# Fitting a nanobody to a sulfur carrier protein

How does a binder grip a surface where small nonpolar side chains and exposed backbone lie among charges of both signs? It has to displace water from the oily parts without leaving polar groups buried and unpaired. That is the problem posed here by the molybdopterin synthase sulfur carrier subunit from a Schekmanbacteria bacterium.

The target sequence: MTLKILYFAAIREKLGKKSEEITAREGETVGDLMKRLSEKYEIVAQMEKTLMVAVNKEYRDNSYLLKDGDEVALIPPVSGGQ

The starting nanobody (VHH): QVQLQESGGGTVQPGGSLKLSCSAAPEPGYFVYYMGWFRQAPGQEREFVAGIYLANGSAYYADSVKGRFTISRDNAMNAVYLQMNSVKAEDTAVYYCAAEFMYPSGRRVDISDYWGQGTQVTVSS

Modelled complex:
């Protein structure tokens, strides 16, 4: 299946790309995807614990099962303090 | 509707200083969480210059400007500034302000990026 990954803020700038299409296997979760991206990109690994993920514009946790054509946004922290 | 307004461009001598400003006028409900500056010289691709997270002030710089340019924020004014010091001829470009805005609605989240119209910076000897 094919996913579209969206990058924002410092991740987008560090990678030099705003989006990427990747191939994923059946049964891959958000958590699995984040592990693969962290292995591929140092900036994602550095921010993994603080990144939020939205799939098709809705926040999802690591257990969410990805589907063909899903749009996965890696959202950096939007509030550092309250 | 979100608008970005840039100011501060102009002509500066090599080694001089210039300060760019950008303010955002978001519609109600929008979060501005990351703002930055990009530049484009004639015949070149647009390149990242500096960016800042508005919540915590964390700033990021392109290697070509690190140590010479400083990005800062004023959250009360929804504004960011680019202080350009020790400018060089290669800093000549149109400088664009950019912002990433979050629009949450319940559990939904939408992120959009907006660009200003650009302001010319010319470094002339």
């Amino acid at each position: 299946m094919t996913l579209k990954i969206l990058y924002f803020a410092a991740i987008r700038e560090k990678l030099g790309k705003k989006s990427e299409e990747i191939t994923a296997r059946e049964g891959e979760t958000v958590g699995d995807l984040m592990k693969r991206l962290s292995e591929k990109y140092e900036i994602v690994a550095q921010m993994e614990k603080t990144l939020m993920v939205a799939v098709n514009k809705e926040y999802r946790d690591n257990s969410y099962l990805l589907k063909d054509g899903d749009e996965v946004a890696l959202i950096p922290p939007v509030s550092g303090g309250q | 509707q979100v608008q970005l307004q840039e100011s501060g461009g102009g002509t500066v001598q090599p080694g001089g200083s210039l300060k760019l400003s950008c303010s955002a006028a978001p519609e109600p409900g929008y979060f501005v969480y990351y703002m930055g500056w990009f530049r484009q010289a004639p015949g070149q691709e647009r390149e990242f210059v500096a960016g800042i997270y508005l919540a915590n002030g964390s700033a990021y710089y392109a290697d070509s400007v690190k140590g010479r340019f400083t990005i800062s924020r004023d959250n009360a004014m929804n504004a960011v500034y680019l202080q350009m010091n020790s400018v060089k001829a290669e800093d000549t470009a149109v400088y664009y302000c950019a912002a990433e805005f979050m629009y949450p609605s319940g559990r939904r989240v939408d992120i959009s990026d907006y660009w200003g119209q650009g302001t010319q910076v010319t470094v002339s000897s």

All structures are predicted, and each outcome comes from comparing computed interfaces, not from measurement. Numbering runs sequentially along each chain, without an antibody scheme, and residues belong to the binder unless marked as the target's. Every design is made from, and compared with, the incumbent, the best design so far.

## The CDR loops

What does Y34W/R107Y do to the starting design?

Computed binding goes down. The changes enlarge an aromatic ring in CDR1 and replace a positive charge in CDR3. Neither the start nor this design has a reliable predicted position on the target, so contacts cannot explain the loss.

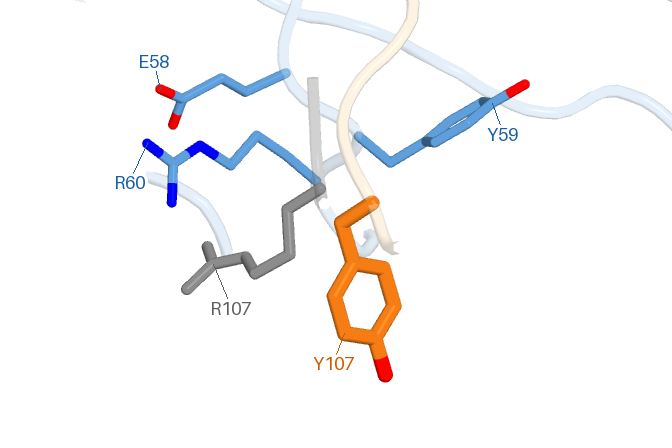
R107Y is shown near target E58, Y59 and R60, with the old side chain gray, the new one orange and target residues blue. Dashes in these pictures mark polar contacts in a single prediction; the text follows the consensus of the predictions, so the two can differ.

How does E100F/D110E fare?

It is disfavored by the calculation. CDR3 trades one acid for a ring and lengthens another, and the placement remains uncertain.

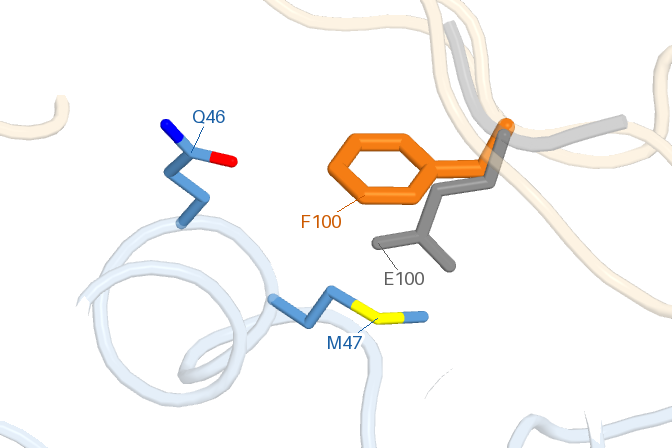
E100F is shown with target Q46 and M47, the old binder laid onto the new pose.

What about Y60R/I111T?

Computed binding goes down. Both changes add polarity, one in CDR2 and one in CDR3, but there is no dependable complex in which to judge them.

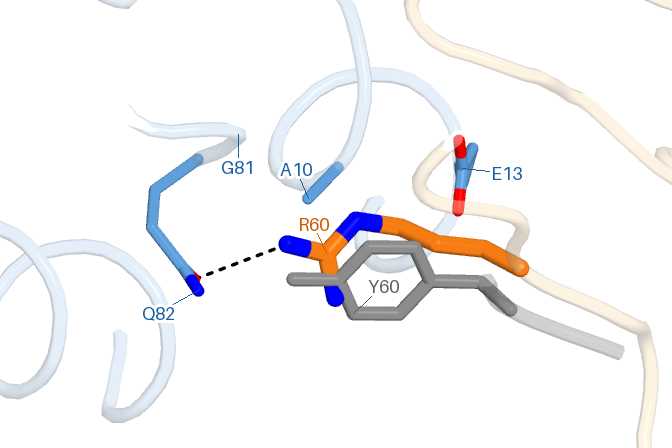
Y60R is shown with target A10, E13, G81 and Q82.

What comes of Y60V/R108Q/I111M?

The calculation disfavors it. A ring and a positive charge are removed, and position 111 becomes more flexible. The binder still finds no settled position.

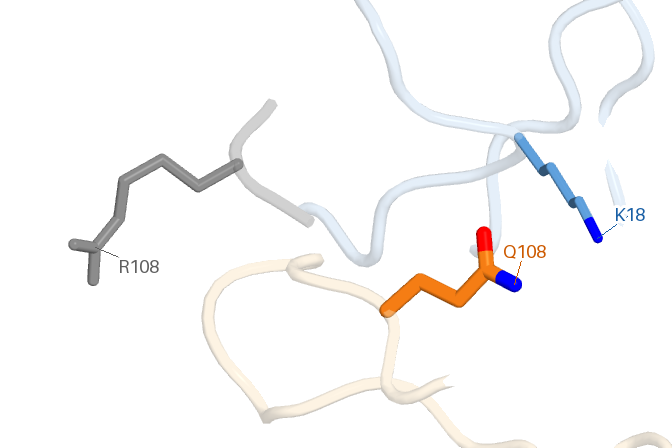
R108Q is shown with target K18, the old binder laid onto the new pose.

How does V109Q/I111V compare?

Computed binding goes down, and the start remains the incumbent. Both changes make CDR3 less hydrophobic, though no trustworthy contacts link that to the result.

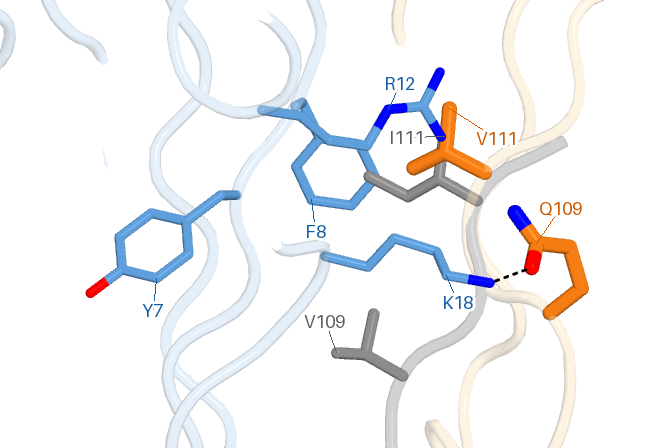
V109Q/I111V is shown with target Y7, F8, R12 and K18, the old binder laid onto the new pose.

What happens with N56S/I111F?

Computed binding goes up, and this design becomes the incumbent. A defined complex emerges, with F111 in CDR3 resting against target F8 and I75, while S56 in CDR2 makes no consistent contact. The ring plausibly covers these nonpolar strand residues better than isoleucine can, although the two changes are not tested separately.

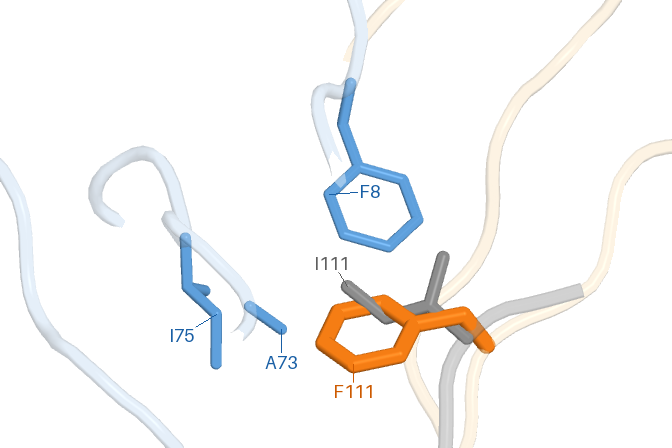
I111F is shown with target F8, A73 and I75.

## CDR2 and the edges of CDR3

What does P104I/R108E do to this incumbent?

Computed binding goes down. Beforehand, P104 has no lasting contact and R108 only grazes target N56, K57, E58 and Y59; afterward, the placement is unreliable. A new acid near target E58 might be repelled, but the loss cannot be assigned to either change.

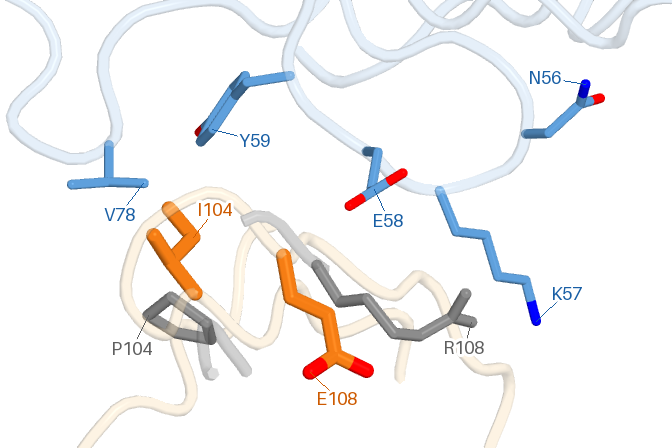
P104I/R108E is shown with target N56, K57, E58, Y59 and V78.

And Y53F/P104I/R108E?

It is strongly disfavored by the calculation, with no settled complex. In the incumbent, Y53 lies against target A9, A10, M47 and P76 and hydrogen bonds to the backbone of target A10. Removing its hydroxyl is the only difference from the previous design, so that appears costly in this particular combination.

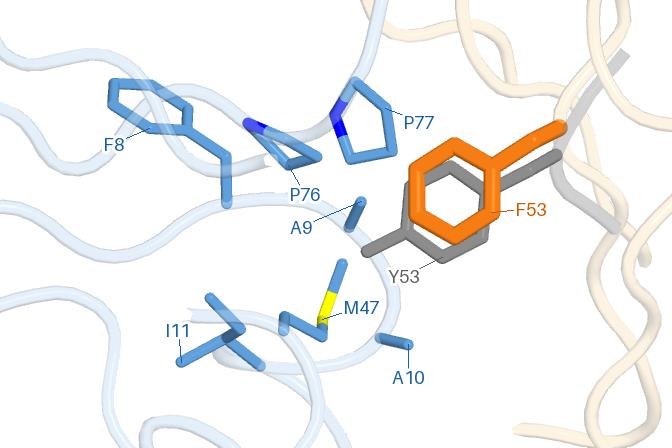
Y53F is shown with target A9, A10, M47 and P76.

Where does P104I/D113W lead?

Computed binding goes down. Neither original residue touches the target consistently, and the new complex is uncertain, so contacts leave this result unexplained.

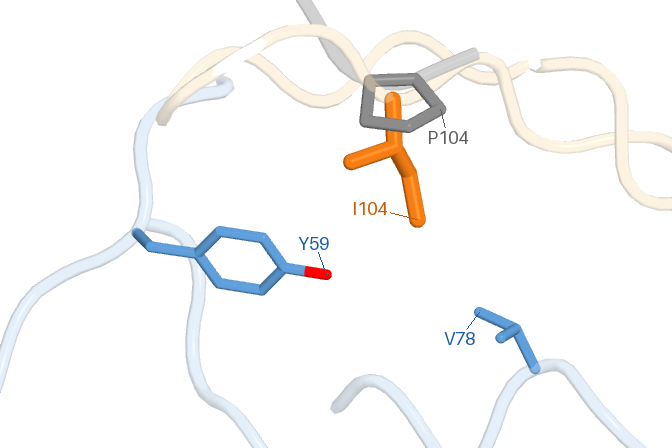
P104I is shown with target Y59 and V78.

How does Y53M/L54M/D113W fare?

It is favored by the calculation, and all three changes carry forward. W113 leans on target R12, where the aspartate had no regular partner; a broad indole suits arginine's flat, charged end. M53 keeps only the contact with target A9, giving up the tyrosine's hydrogen bond, and position 54 remains unengaged.

The interface also shifts. Y33 gains contact with target A9 and V78 and a hydrogen bond to the backbone of target P76, while F31, Y34 and Y60 part from target G80, A10 and I43, respectively. The gain may reflect this resettling as much as any single side chain.

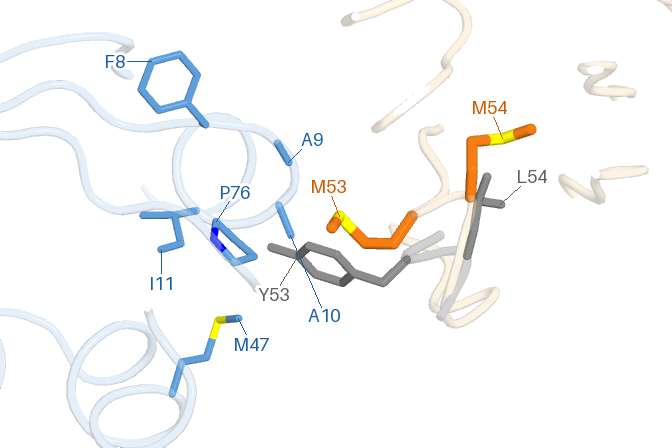
Y53M/L54M is shown with target A9, A10, M47 and P76.

## The target's nonpolar patches and charged rim

What is the effect of M102D/F111H?

Computed binding goes down sharply, and the binder loses its defined position. In the incumbent, M102 covers target V78 and F111 covers target F8 and I75. An acid and a polar ring probably pay too much to shed water against these oily surfaces.

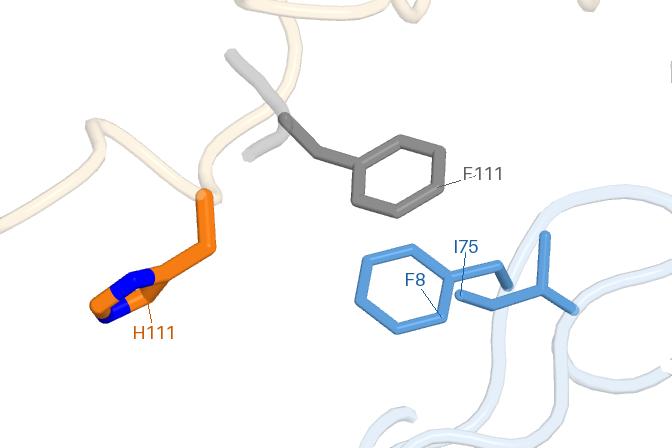
F111H is shown with target F8 and I75, the variant laid onto the incumbent's pose.

What about Y34E/F111R?

The calculation strongly disfavors it and finds no reliable placement. Y34 sits against target A9 and E13, so a glutamate there could meet a like charge. Arginine at 111 would bring a charge onto nonpolar target F8 and I75. Either could account for the loss.

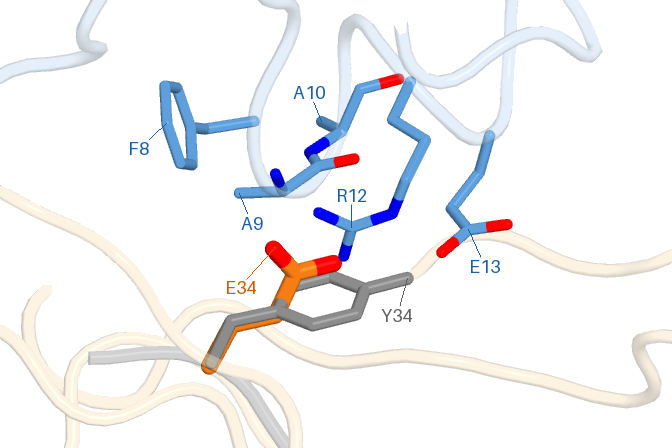
Y34E is shown with target A9, R12 and E13, the variant laid onto the incumbent's pose.

What follows from Y33R/Y60F/D110S?

Computed binding goes down steeply, leaving the complex uncertain. In the incumbent, Y33 touches target A9, P76 and V78 and bonds to the target backbone, Y60 meets target A10, and D110 forms a salt bridge with target K57. Losing the ring at 33 or the charge pair could each matter, but their shares are unknown.

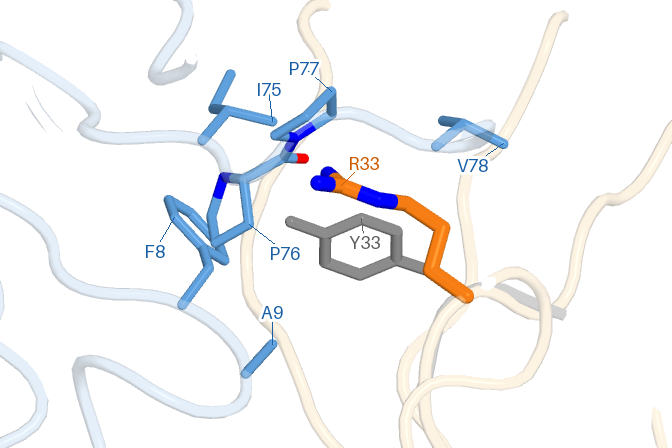
Y33R is shown with target A9, P76 and V78, the variant laid onto the incumbent's pose.

How does Y34H/A55L/R107L compare?

It is heavily disfavored by the calculation, and no dependable complex remains. Histidine offers target A9 and E13 a smaller ring, and leucine may crowd target V78 where A55 fits. R107L removes a salt bridge with target E58, though also a like charge near target R60. No single cause is isolated.

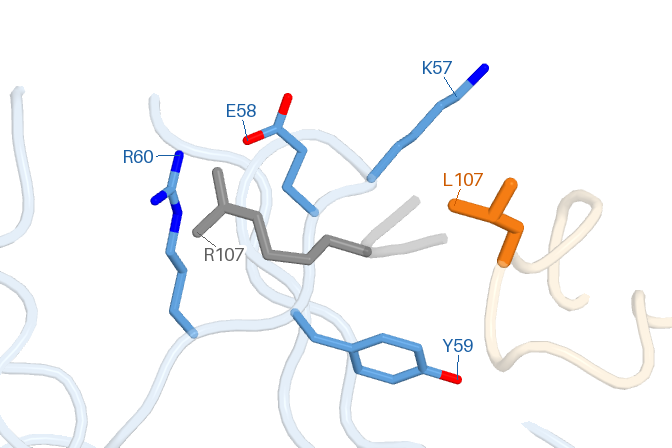
R107L is shown with target K57, E58, Y59 and R60, the variant laid onto the incumbent's pose.

## Around target Y59 and V78

What does Y33F/R107F do?

Computed binding goes down a long way, and the placement becomes unreliable. Phenylalanine at 33 keeps the ring but lacks the hydroxyl that can bond to the backbone of target P76. At 107 it cannot pair with target E58. Either change may contribute.

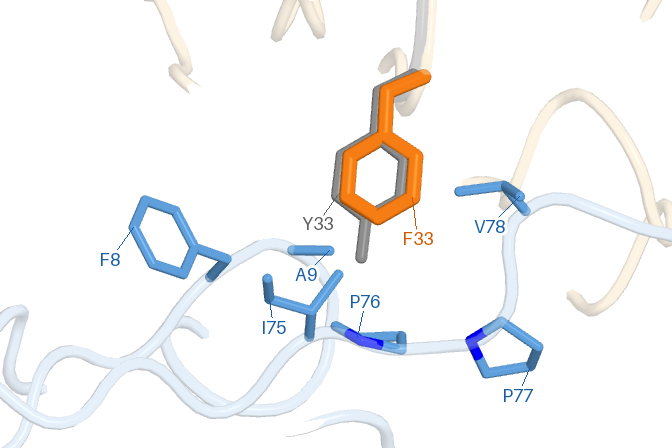
Y33F is shown with target A9, P76 and V78.

What happens with S58K/P104I?

Computed binding goes up, making this the incumbent. Position 58 has no consistent contact before or after, and I104 only brushes target Y59 and V78, where proline made no lasting contact. Elsewhere, V109 settles against target K57 and I75. Y33 loses its packing with target P76 but keeps the hydrogen bond, and R107 loses its salt bridge with target E58.

Replacing proline may let CDR3 reseat. However, P104I also appears in disfavored designs, so any benefit seems to depend on context, and S58K may play a part.

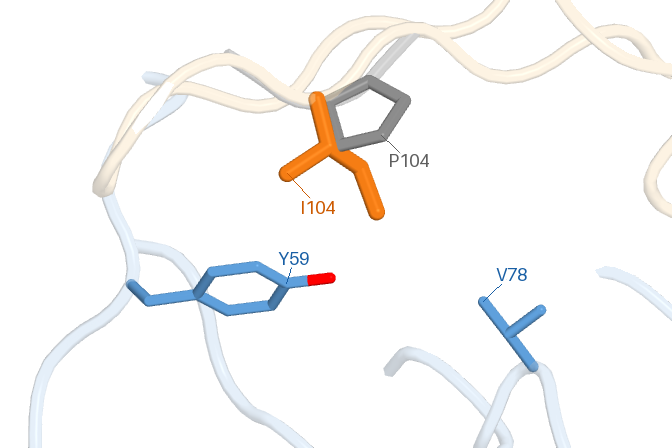
P104I is shown with target Y59 and V78.

What comes of Y33E/R107L?

It is strongly disfavored by the calculation, with no settled complex. Glutamate would put a charge beside target A9 and V78 and could not donate the hydrogen bond to target P76. R107 bonds to target Y59 through its backbone, which leucine could also do in principle. That points toward Y33E without proving it responsible.

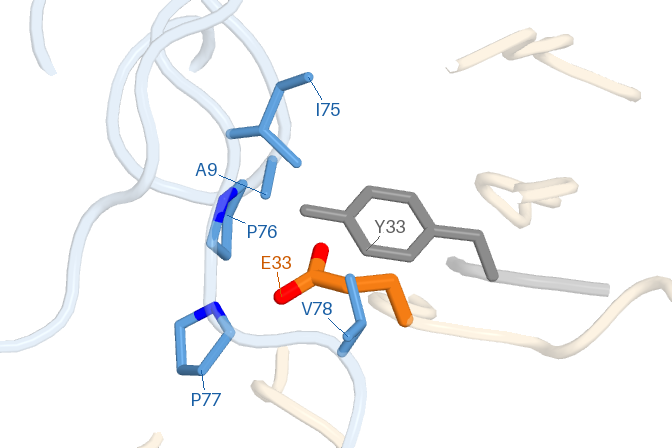
Y33E is shown with target A9, P76 and V78.

## The whole interface

The best design carries Y53M/L54M/N56S/S58K/P104I/I111F/D113W. Its computed binding is far above that of the start, and its interface is predicted with moderate confidence.

Its sequence: QVQLQESGGGTVQPGGSLKLSCSAAPEPGYFVYYMGWFRQAPGQEREFVAGIMMASGKAYYADSVKGRFTISRDNAMNAVYLQMNSVKAEDTAVYYCAAEFMYISGRRVDFSWYWGQGTQVTVSS

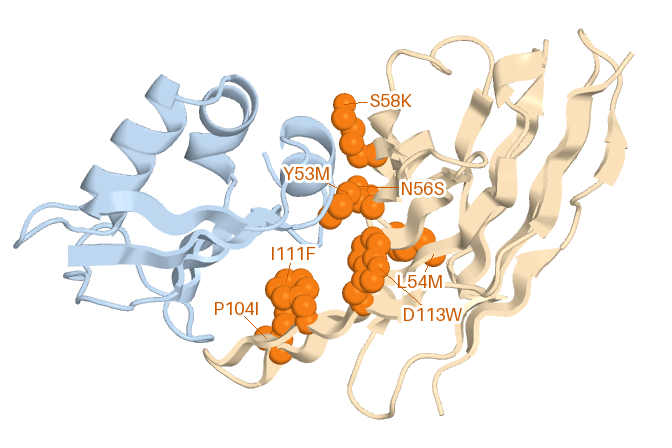
The final complex is shown with the target pale blue, the binder pale orange and side chains that differ from the start as orange spheres.

What does this target want from a binder?

The predictions favor nonpolar cover for its nonpolar patches: phenylalanine at 111 on target F8 and I75, V109 beside it, and F31, a small A55 and M102 around target V78. Y33, Y34 and M53 surround target A9, with tyrosine at 33 also bonding to the backbone of target P76.

At the rim, they favor matched partners: an acid at 110 for target K57, and an acid at 100 with tryptophan at 113 for target R12. The backbones of R107 and V109 pair with those of target Y59 and K57.

Because changes come in groups, these preferences are inferences. The predictions argue against charged or more polar replacements at 33, 34, 102 and 111, and against combinations that strip away the Y33 hydroxyl, the D110 charge or the arginine at 107.